A tyrosine on a surface loop was the most distinctive residue of this site, with binder side chains gathered around it. It belonged to the target, a DUF835 domain-containing protein from Methanomicrobiales, and its partner was a helical minibinder of 63 residues. All structures and binding outcomes described here were computed, not measured.

Target sequence: MEFDLHPAVTLRTGTFSAVIAPDDVVLAGLNDNPVLQRFLFLFISGNYSRLLAGINRRSVNIEVRRAFTAFQLLTILRESYHTIIFVEHDPSLYDDARDVVDAVGSALHDAGQSSLVVLYSPQPDQAFDEIARFAHRVFHIAPQTPLPSATRNPRRGTVRRRRSLPAGQTTLEGI

Starting binder: MSPIEFLIQMKAAEGKQIAIEKNLTVQEAYRLFLKLAEDLSGEDKKRLMKKVFPFLIKLDEQQ

In silico complex, binder last:
């Protein structure tokens, strides 16, 4: 199973992804994806949540848990059987528990072997960066791209976005 | 195979069979598997639920 949280961010089961993005972008992605309402969804917040109030009554499948310590977060992650696990990062969990950061990263990675796991923060911090080293992917969504006006240069002078064909080659993929 | 692993496989097979025969939605199938898991310990419940993830994903794709 996979879905786009944003056009530049594809999330899938069996993957732990770290996401840095504005909270309105992530809320739009969470509220507008019907696939998230069909599967068991665990939302985990810490002492504070920027997102929880904006998640409307979307589905009876959404479970909300709060972790007030890094140890509680570890317990929740290790017990979870949800298909989708979304963790809103709270750096205050690590103020007196910096030695637990690697355990949290490992638990998120382990859950990501079967579940779709996300660690979200609106901005990075030291604990987030250390935990994100365990992620399969790290995404950083820019706040907004300015839209050009009607006076935009129609020539190709400043852009090199075209490529010669054929672009489909470098598929490497090893198996 | 251990007796508990066999029990988990039998519960998974039973739930998959019922979900197909009754044409259950993904959400109905989740509730069925949780009910089948109610007599399992927390770890064994987690093992059953994770074991059936591929089936649930396939069920969603067919609906």
């Amino acid at each position: 199973m996979e879905f786009d949280l944003h056009p530049a961010v594809t999330l899938r089961t069996g993957t732990f992804s770290a996401v840095i993005a504005p909270d309105d972008v992530v809320l739009a992605g969470l509220n507008d994806n019907p696939v998230l309402q069909r599967f068991l969804f665990l939302f985990i917040s810490g002492n504070y949540s920027r997102l929880l109030a904006g998640i409307n009554r979307r589905s009876v499948n959404i479970e909300v848990r709060r972790a007030f310590t890094a140890f509680q977060l570890l317990t929740i992650l290790r017990e979870s059987y949800h298909t989708i696990i979304f963790v809103e990062h709270d750096p205050s969990l690590y103020d007196d528990a910096r030695d637990v950061v690697d355990a949290v990263g490992s638990a998120l990675h382990d859950a990501g072997q079967s579940s779709l796991v996300v660690l979200y923060s609106p901005q990075p911090d030291q604990a987030f960066d250390e935990i994100a080293r365990f992620a399969h992917r790290v995404f950083h969504i820019a706040p907004q791209t300015p839209l050009p006006s009607a006076t935009r240069n129609p020539r190709r002078g400043t852009v090199r976005r075209r490529r010669s064909l054929p672009a489909g080659q470098t598929t490497l993929e090893g198996i | 195979m251990s007796p508990i692993e066999f029990l988990i496989q039998m519960k998974a097979a039973e739930g998959k069979q019922i979900a197909i025969e009754k044409n259950l939605t993904v959400q109905e199938a989740y509730r069925l598997f949780l009910k089948l898991a109610e007599d399992l310990s927390g770890e064994d419940k987690k093992r059953l639920m994770k074991k059936v993830f591929p089936f649930l994903i396939k069920l969603d794709e067919q609906q």

That tyrosine, target Y81, was contacted by L34 from the binder's second helix and by K45, K46, M49 and F53 from its third. Target F39 formed another hub, touching binder V26, Y30, I57 and D60. Polar links included hydrogen bonds from binder Q27, Y30 and K46 to the target backbone, and a salt bridge between binder D60 and target R38. Each variant was made from, and compared with, the best design so far, called the template.

## Variant 1: M49Y

When introduced into this binder, M49Y was predicted to impair binding severely. M49, in the third helix, had rested against target Y81, and with tyrosine there the binder could not be placed reliably. Methionine is slim and flexible, so a rigid ring may have fitted the space poorly.

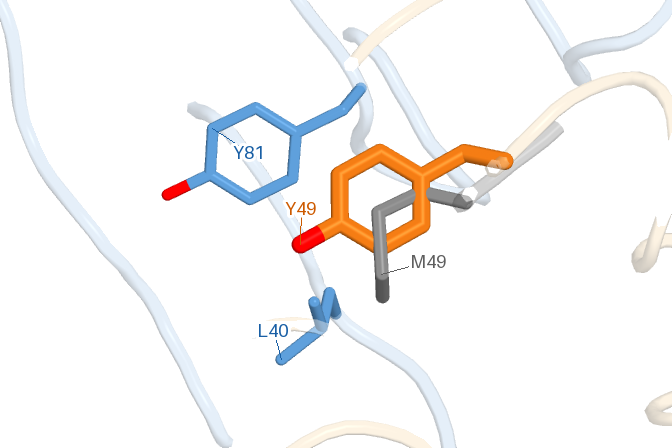
M49Y beside target L40 and Y81, with the old side chain in gray, the new one in orange and target residues in blue. In every panel, a dashed line is a polar contact in that particular model; the text goes by what most predictions agree on, which may be fewer bonds.

## Variant 2: I20K

I20K pushed predicted binding upward. Position 20 lay in the binder's first helix, and neither isoleucine nor lysine kept a lasting contact with the target, so the contacts did not explain the gain. This variant became the template.

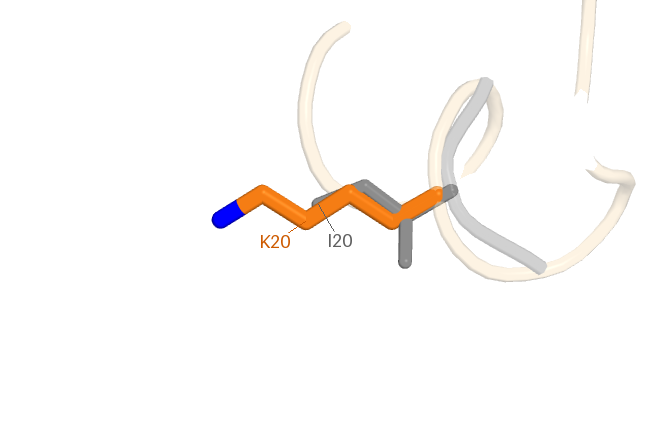
I20K, with no target residue near enough to be drawn.

## Variant 3: Q27T+K46D

For Q27T+K46D, the model expected binding to fall sharply. Binder Q27, in the second helix, had hydrogen-bonded to the backbone of target Q37 and touched N61. Binder K46 had bonded to the backbone of target R78 while lying along S80 and Y81.

No dependable complex emerged. Both new side chains were shorter, and aspartate cannot normally donate a hydrogen bond to a backbone carbonyl. Either link may have broken, but the two effects could not be separated.

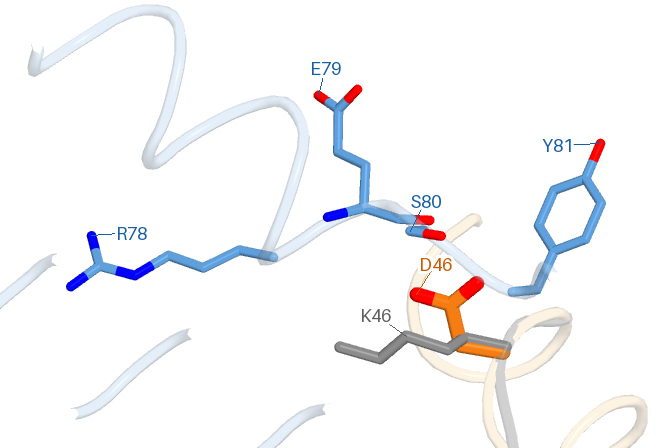
K46D near target R78, E79, S80 and Y81, with the variant laid onto the earlier design's pose.

## Variant 4: M49R

Bearing M49R, the binder was predicted to bind far less strongly. The methionine that had met target Y81 was gone, and the binding mode became uncertain. Arginine is also flexible, but it is longer and charged, and was probably costly to shield from water at this spot.

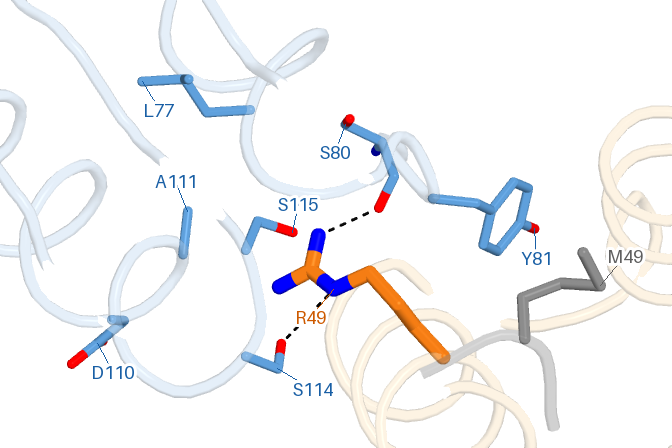
M49R with target residues including S80, Y81, D110 and S114.

## Variant 5: D60F

Placed in the third helix, D60F impaired modelled binding. The phenylalanine still touched target R38 and F39 and also reached V35, but the aspartate's salt bridge to R38 was lost. The extra nonpolar contact apparently did not repay the loss of the charge pair, and D60 stayed.

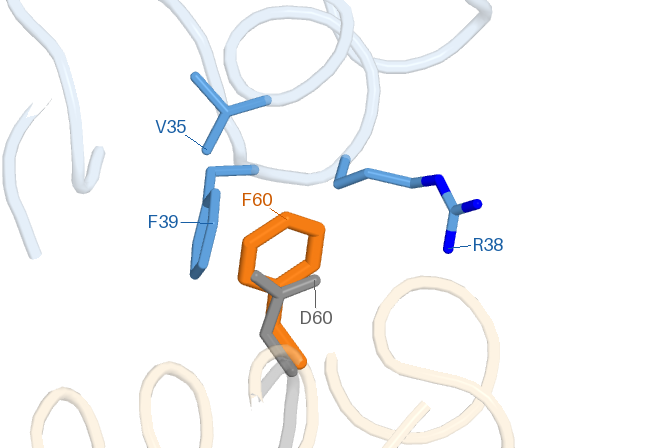
D60F with target V35, R38 and F39.

## Variant 6: Y30F

Y30F drove predicted binding steeply downward. Binder Y30, in the second helix, had leaned on target F39 and L40 and hydrogen-bonded to T83 and the L40 backbone. Removing just its hydroxyl left no trustworthy arrangement of the two proteins. One reading was that a wholly nonpolar ring sat badly against those polar groups, covering them without offering a partner.

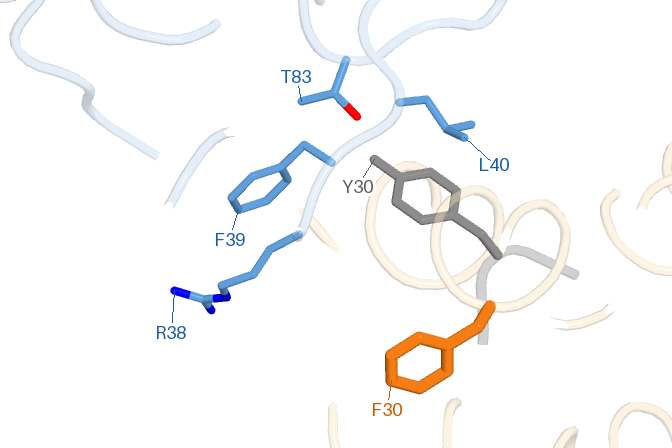
Y30F with target R38, F39, L40 and T83.

## Variant 7: F53N

For F53N, the model expected a large fall in binding. In the template, binder F53 had spread across target H82, T83, S114 and S115, whereas the variant could not be positioned with confidence. Even polar residues present carbon surfaces for packing, and a short amide probably covered too little of them.

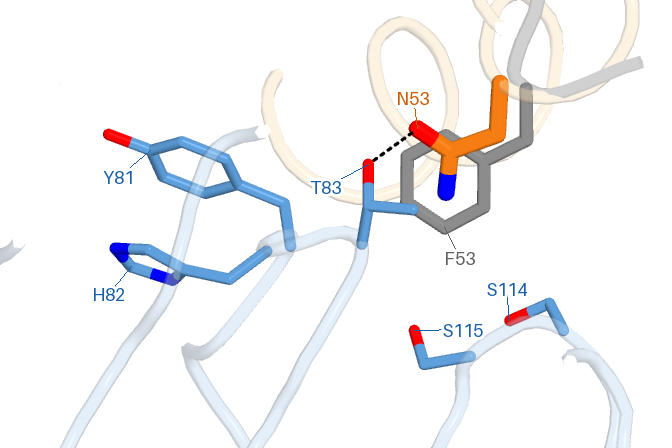
F53N with target Y81, H82, T83, S114 and S115.

## Variant 8: Q27E+Y30W

Carrying Q27E+Y30W, the binder was computed to hold the target much less strongly, and its placement was unresolved. Glutamate lacked the amide donor with which binder Q27 had presumably bonded to the backbone of target Q37. Tryptophan brought a larger ring, without a hydroxyl, to the position facing target L40 and T83. Either change, or both, could have caused the loss.

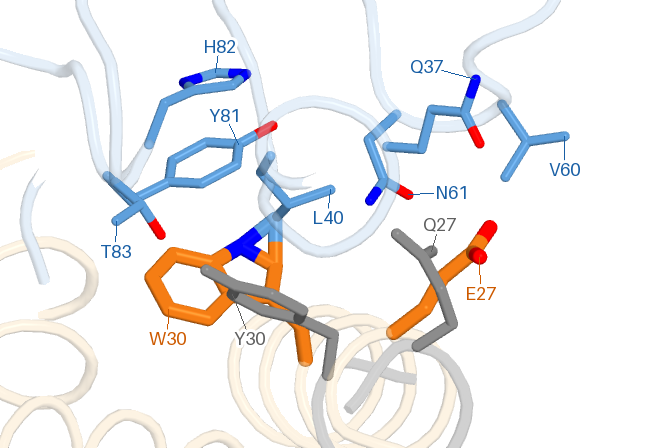
Q27E+Y30W with target residues including Q37, L40, N61 and T83.

## Variant 9: Q27A+K50S

Introduced together, Q27A+K50S greatly impaired predicted binding and gave no reliable complex. Alanine could not supply the side-chain hydrogen bond from binder Q27 to target Q37. Binder K50, in the third helix, had only grazed target S80, A111, S114 and S115. That made Q27A the likelier cause, although no variant isolated it.

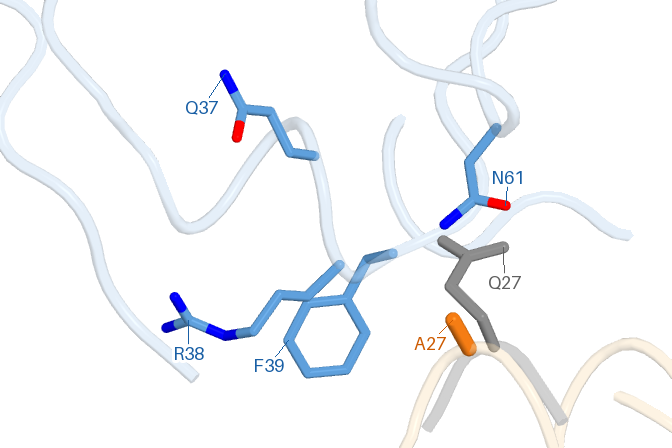
Q27A with target Q37, R38, F39 and N61.

## Variant 10: M49F+D60F

M49F+D60F sent expected binding far downward, leaving the new contacts uncertain. The pair replaced both the binder's methionine against target Y81 and its salt bridge to target R38. D60F alone had been less damaging on the same template, which suggested that the ring at position 49 added a penalty of its own.

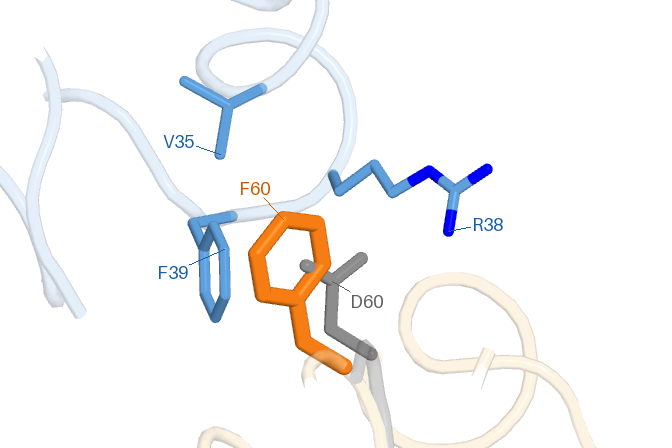
D60F, one of the paired changes, with target V35, R38 and F39.

## Variant 11: Y30N

For Y30N, the model expected binding to rise greatly. Asparagine kept contact with target L40 but gave up the tyrosine's packing against F39 and its hydrogen bonds to L40 and T83. Elsewhere, binder L34 gained contact with target L40, while binder D60 stopped packing against target R38.

The tyrosine's hydrogen bonds were therefore dispensable, despite the result with Y30F. A small polar side chain may have suited the nearby polar groups while letting the second helix settle against L40. Y30N joined I20K in the template.

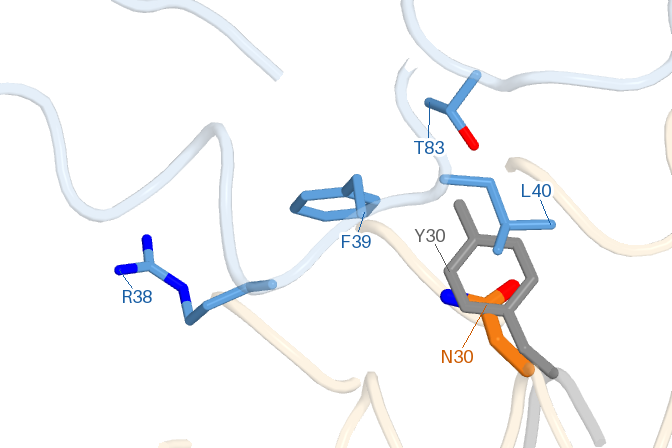
Y30N with target R38, F39, L40 and T83.

## Variant 12: K50S+L56Q

With K50S+L56Q in its third helix, the binder was predicted to bind less strongly. S50 formed a hydrogen bond to target S114, which the lysine had only brushed. Binder L56 had skimmed target F39, and Q56 did little more against F39 and T83.

Binder N30 gained a hydrogen bond to the backbone of target R38, but binder K46 lost its packing against target Y81. That loss may have outweighed the new bonds, though it could not be assigned to either change. Neither was kept.

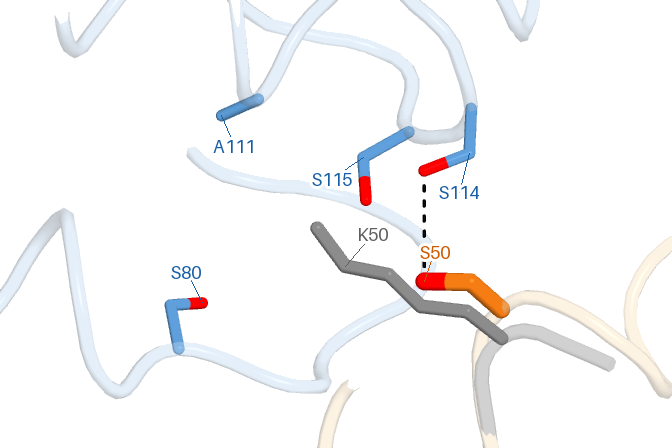
K50S with target S80, A111, S114 and S115.

## Variant 13: M49Y

Introduced into the template that now carried N30, M49Y again impaired predicted binding severely. This time the contacts could be read: Y49 touched target L40 as well as Y81, and binder N30 bonded to the backbone of target R38. However, binder F53 lost contact with target H82. The bulkier ring may have gained its own contact by disturbing a neighbour one helical turn away.

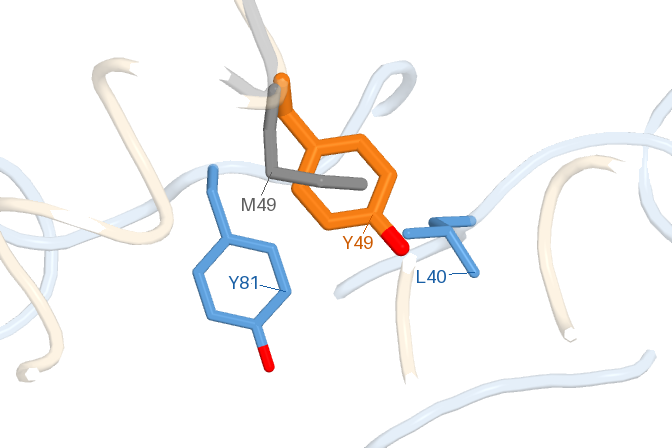
M49Y with target L40 and Y81.

## Variant 14: V26Q

V26Q pushed computed binding sharply downward. Binder V26, in the second helix, had sat against target F39. Glutamine touched both F39 and R38, and binder N30 gained a bond to the target R38 backbone, so the contacts alone did not explain the drop. Possibly a compact nonpolar side chain suited the aromatic ring better than a flexible amide that had to shed water.

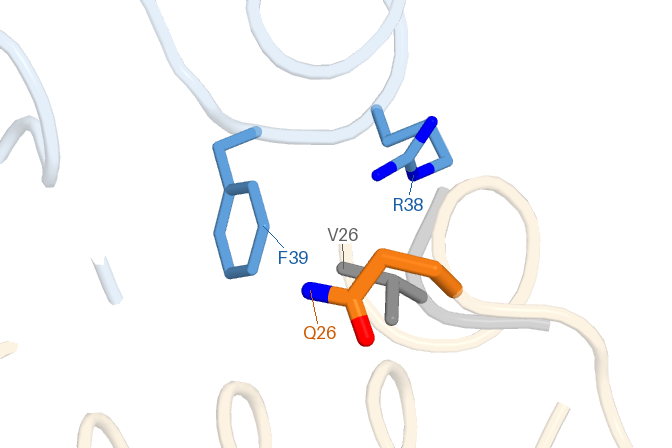
V26Q with target R38 and F39.

## Variant 15: F53V

For F53V, binding was expected to fall. Valine scarcely reached target T83 and S114, and it lost H82 and S115 altogether. Binder K46 picked up target E79 and binder K50 settled against target S114, without making up the difference. Valine was nonpolar but seemingly too short to span the gap, and the template stood.

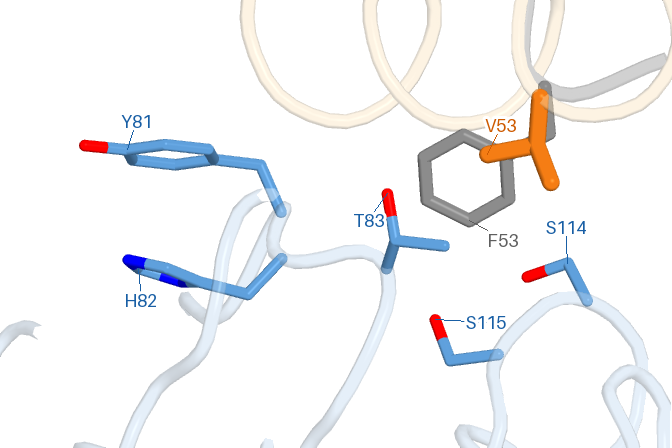
F53V with target Y81, H82, T83, S114 and S115.

## Variant 16: M49L+I57L

Bearing M49L+I57L, the binder was predicted to bind far more weakly, with no well-defined position on the target. In the template, binder M49 had met target Y81, and binder I57, further along the third helix, had met target M1 and T13. Both changes preserved nonpolar character but altered branching, suggesting that shape mattered at one or both positions.

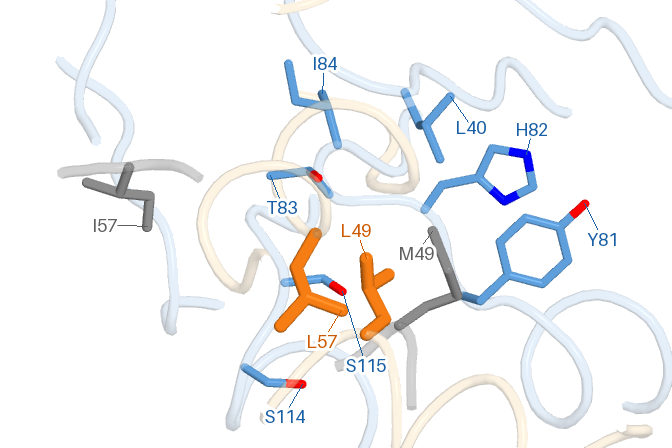
M49L+I57L laid onto the earlier design's pose, with target residues including L40, Y81, H82 and T83.

## Variant 17: R31K+F53M

When introduced together, R31K+F53M improved predicted binding. Binder R31, in the second helix, had only grazed target V60, and K31 made no persistent contact. M53 retained packing against target T83 and S114 but let go of H82 and S115, while binder K46 lost contact with target S80.

Methionine plausibly offered the nonpolar reach that asparagine and valine lacked. Still, these contacts did not explain an advantage over phenylalanine, and neither change could be credited alone. Both were carried forward.

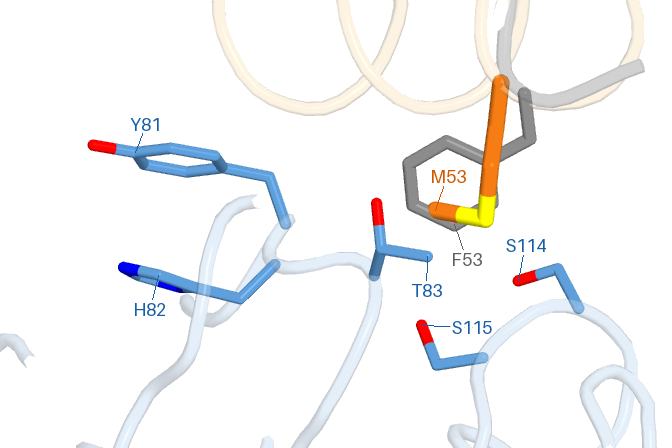
F53M with target Y81, H82, T83, S114 and S115.

## The final design and the target's preferences

The best design overall carried I20K+Y30N+R31K+F53M. It was predicted to bind far better than the starting binder, with a confidently modelled interface.

Final binder: MSPIEFLIQMKAAEGKQIAKEKNLTVQEANKLFLKLAEDLSGEDKKRLMKKVMPFLIKLDEQQ

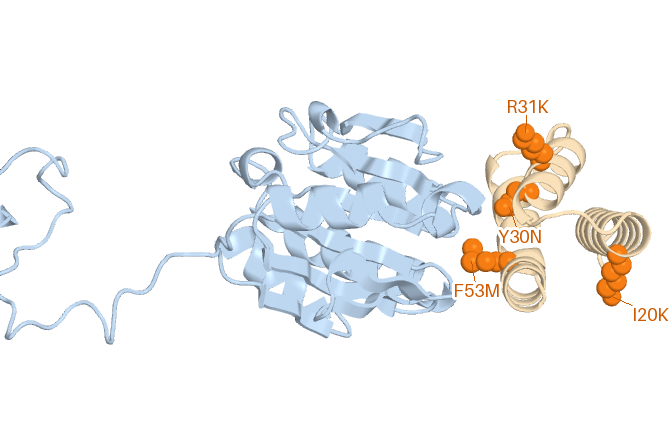
The whole final complex, with the target in pale blue, the binder in pale orange and the side chains that differ from the start as orange spheres.

The predictions favored a binder whose second and third helices covered the target loops bearing F39, L40 and Y81. Binder L34, K45, K46 and M49 surrounded target Y81, and every variant that replaced the slim methionine fared much worse. Against target F39 and L40, the preferred binder residues were a compact nonpolar V26 and a small polar N30. Binder position 53 suited a nonpolar side chain long enough to reach target T83 and S114, either methionine or phenylalanine, while binder I57 covered target M1 and T13.

Polar links completed the final interface. Binder D60 paired with target R38, binder K50 bonded to target S114, and binder Q27 and K46 bonded to the target backbone at Q37 and R78. The evidence for keeping binder Q27, K46, K50 and I57 was less direct, since they were changed only in pairs.

On the binder, the predictions argued against rings or a positive charge at 49, short side chains at 53, phenylalanine at 30, glutamine at 26, and trading the acid at 60 for a ring. Side chains that matched the local shape and polarity appeared to serve this target better than those that merely added contacts.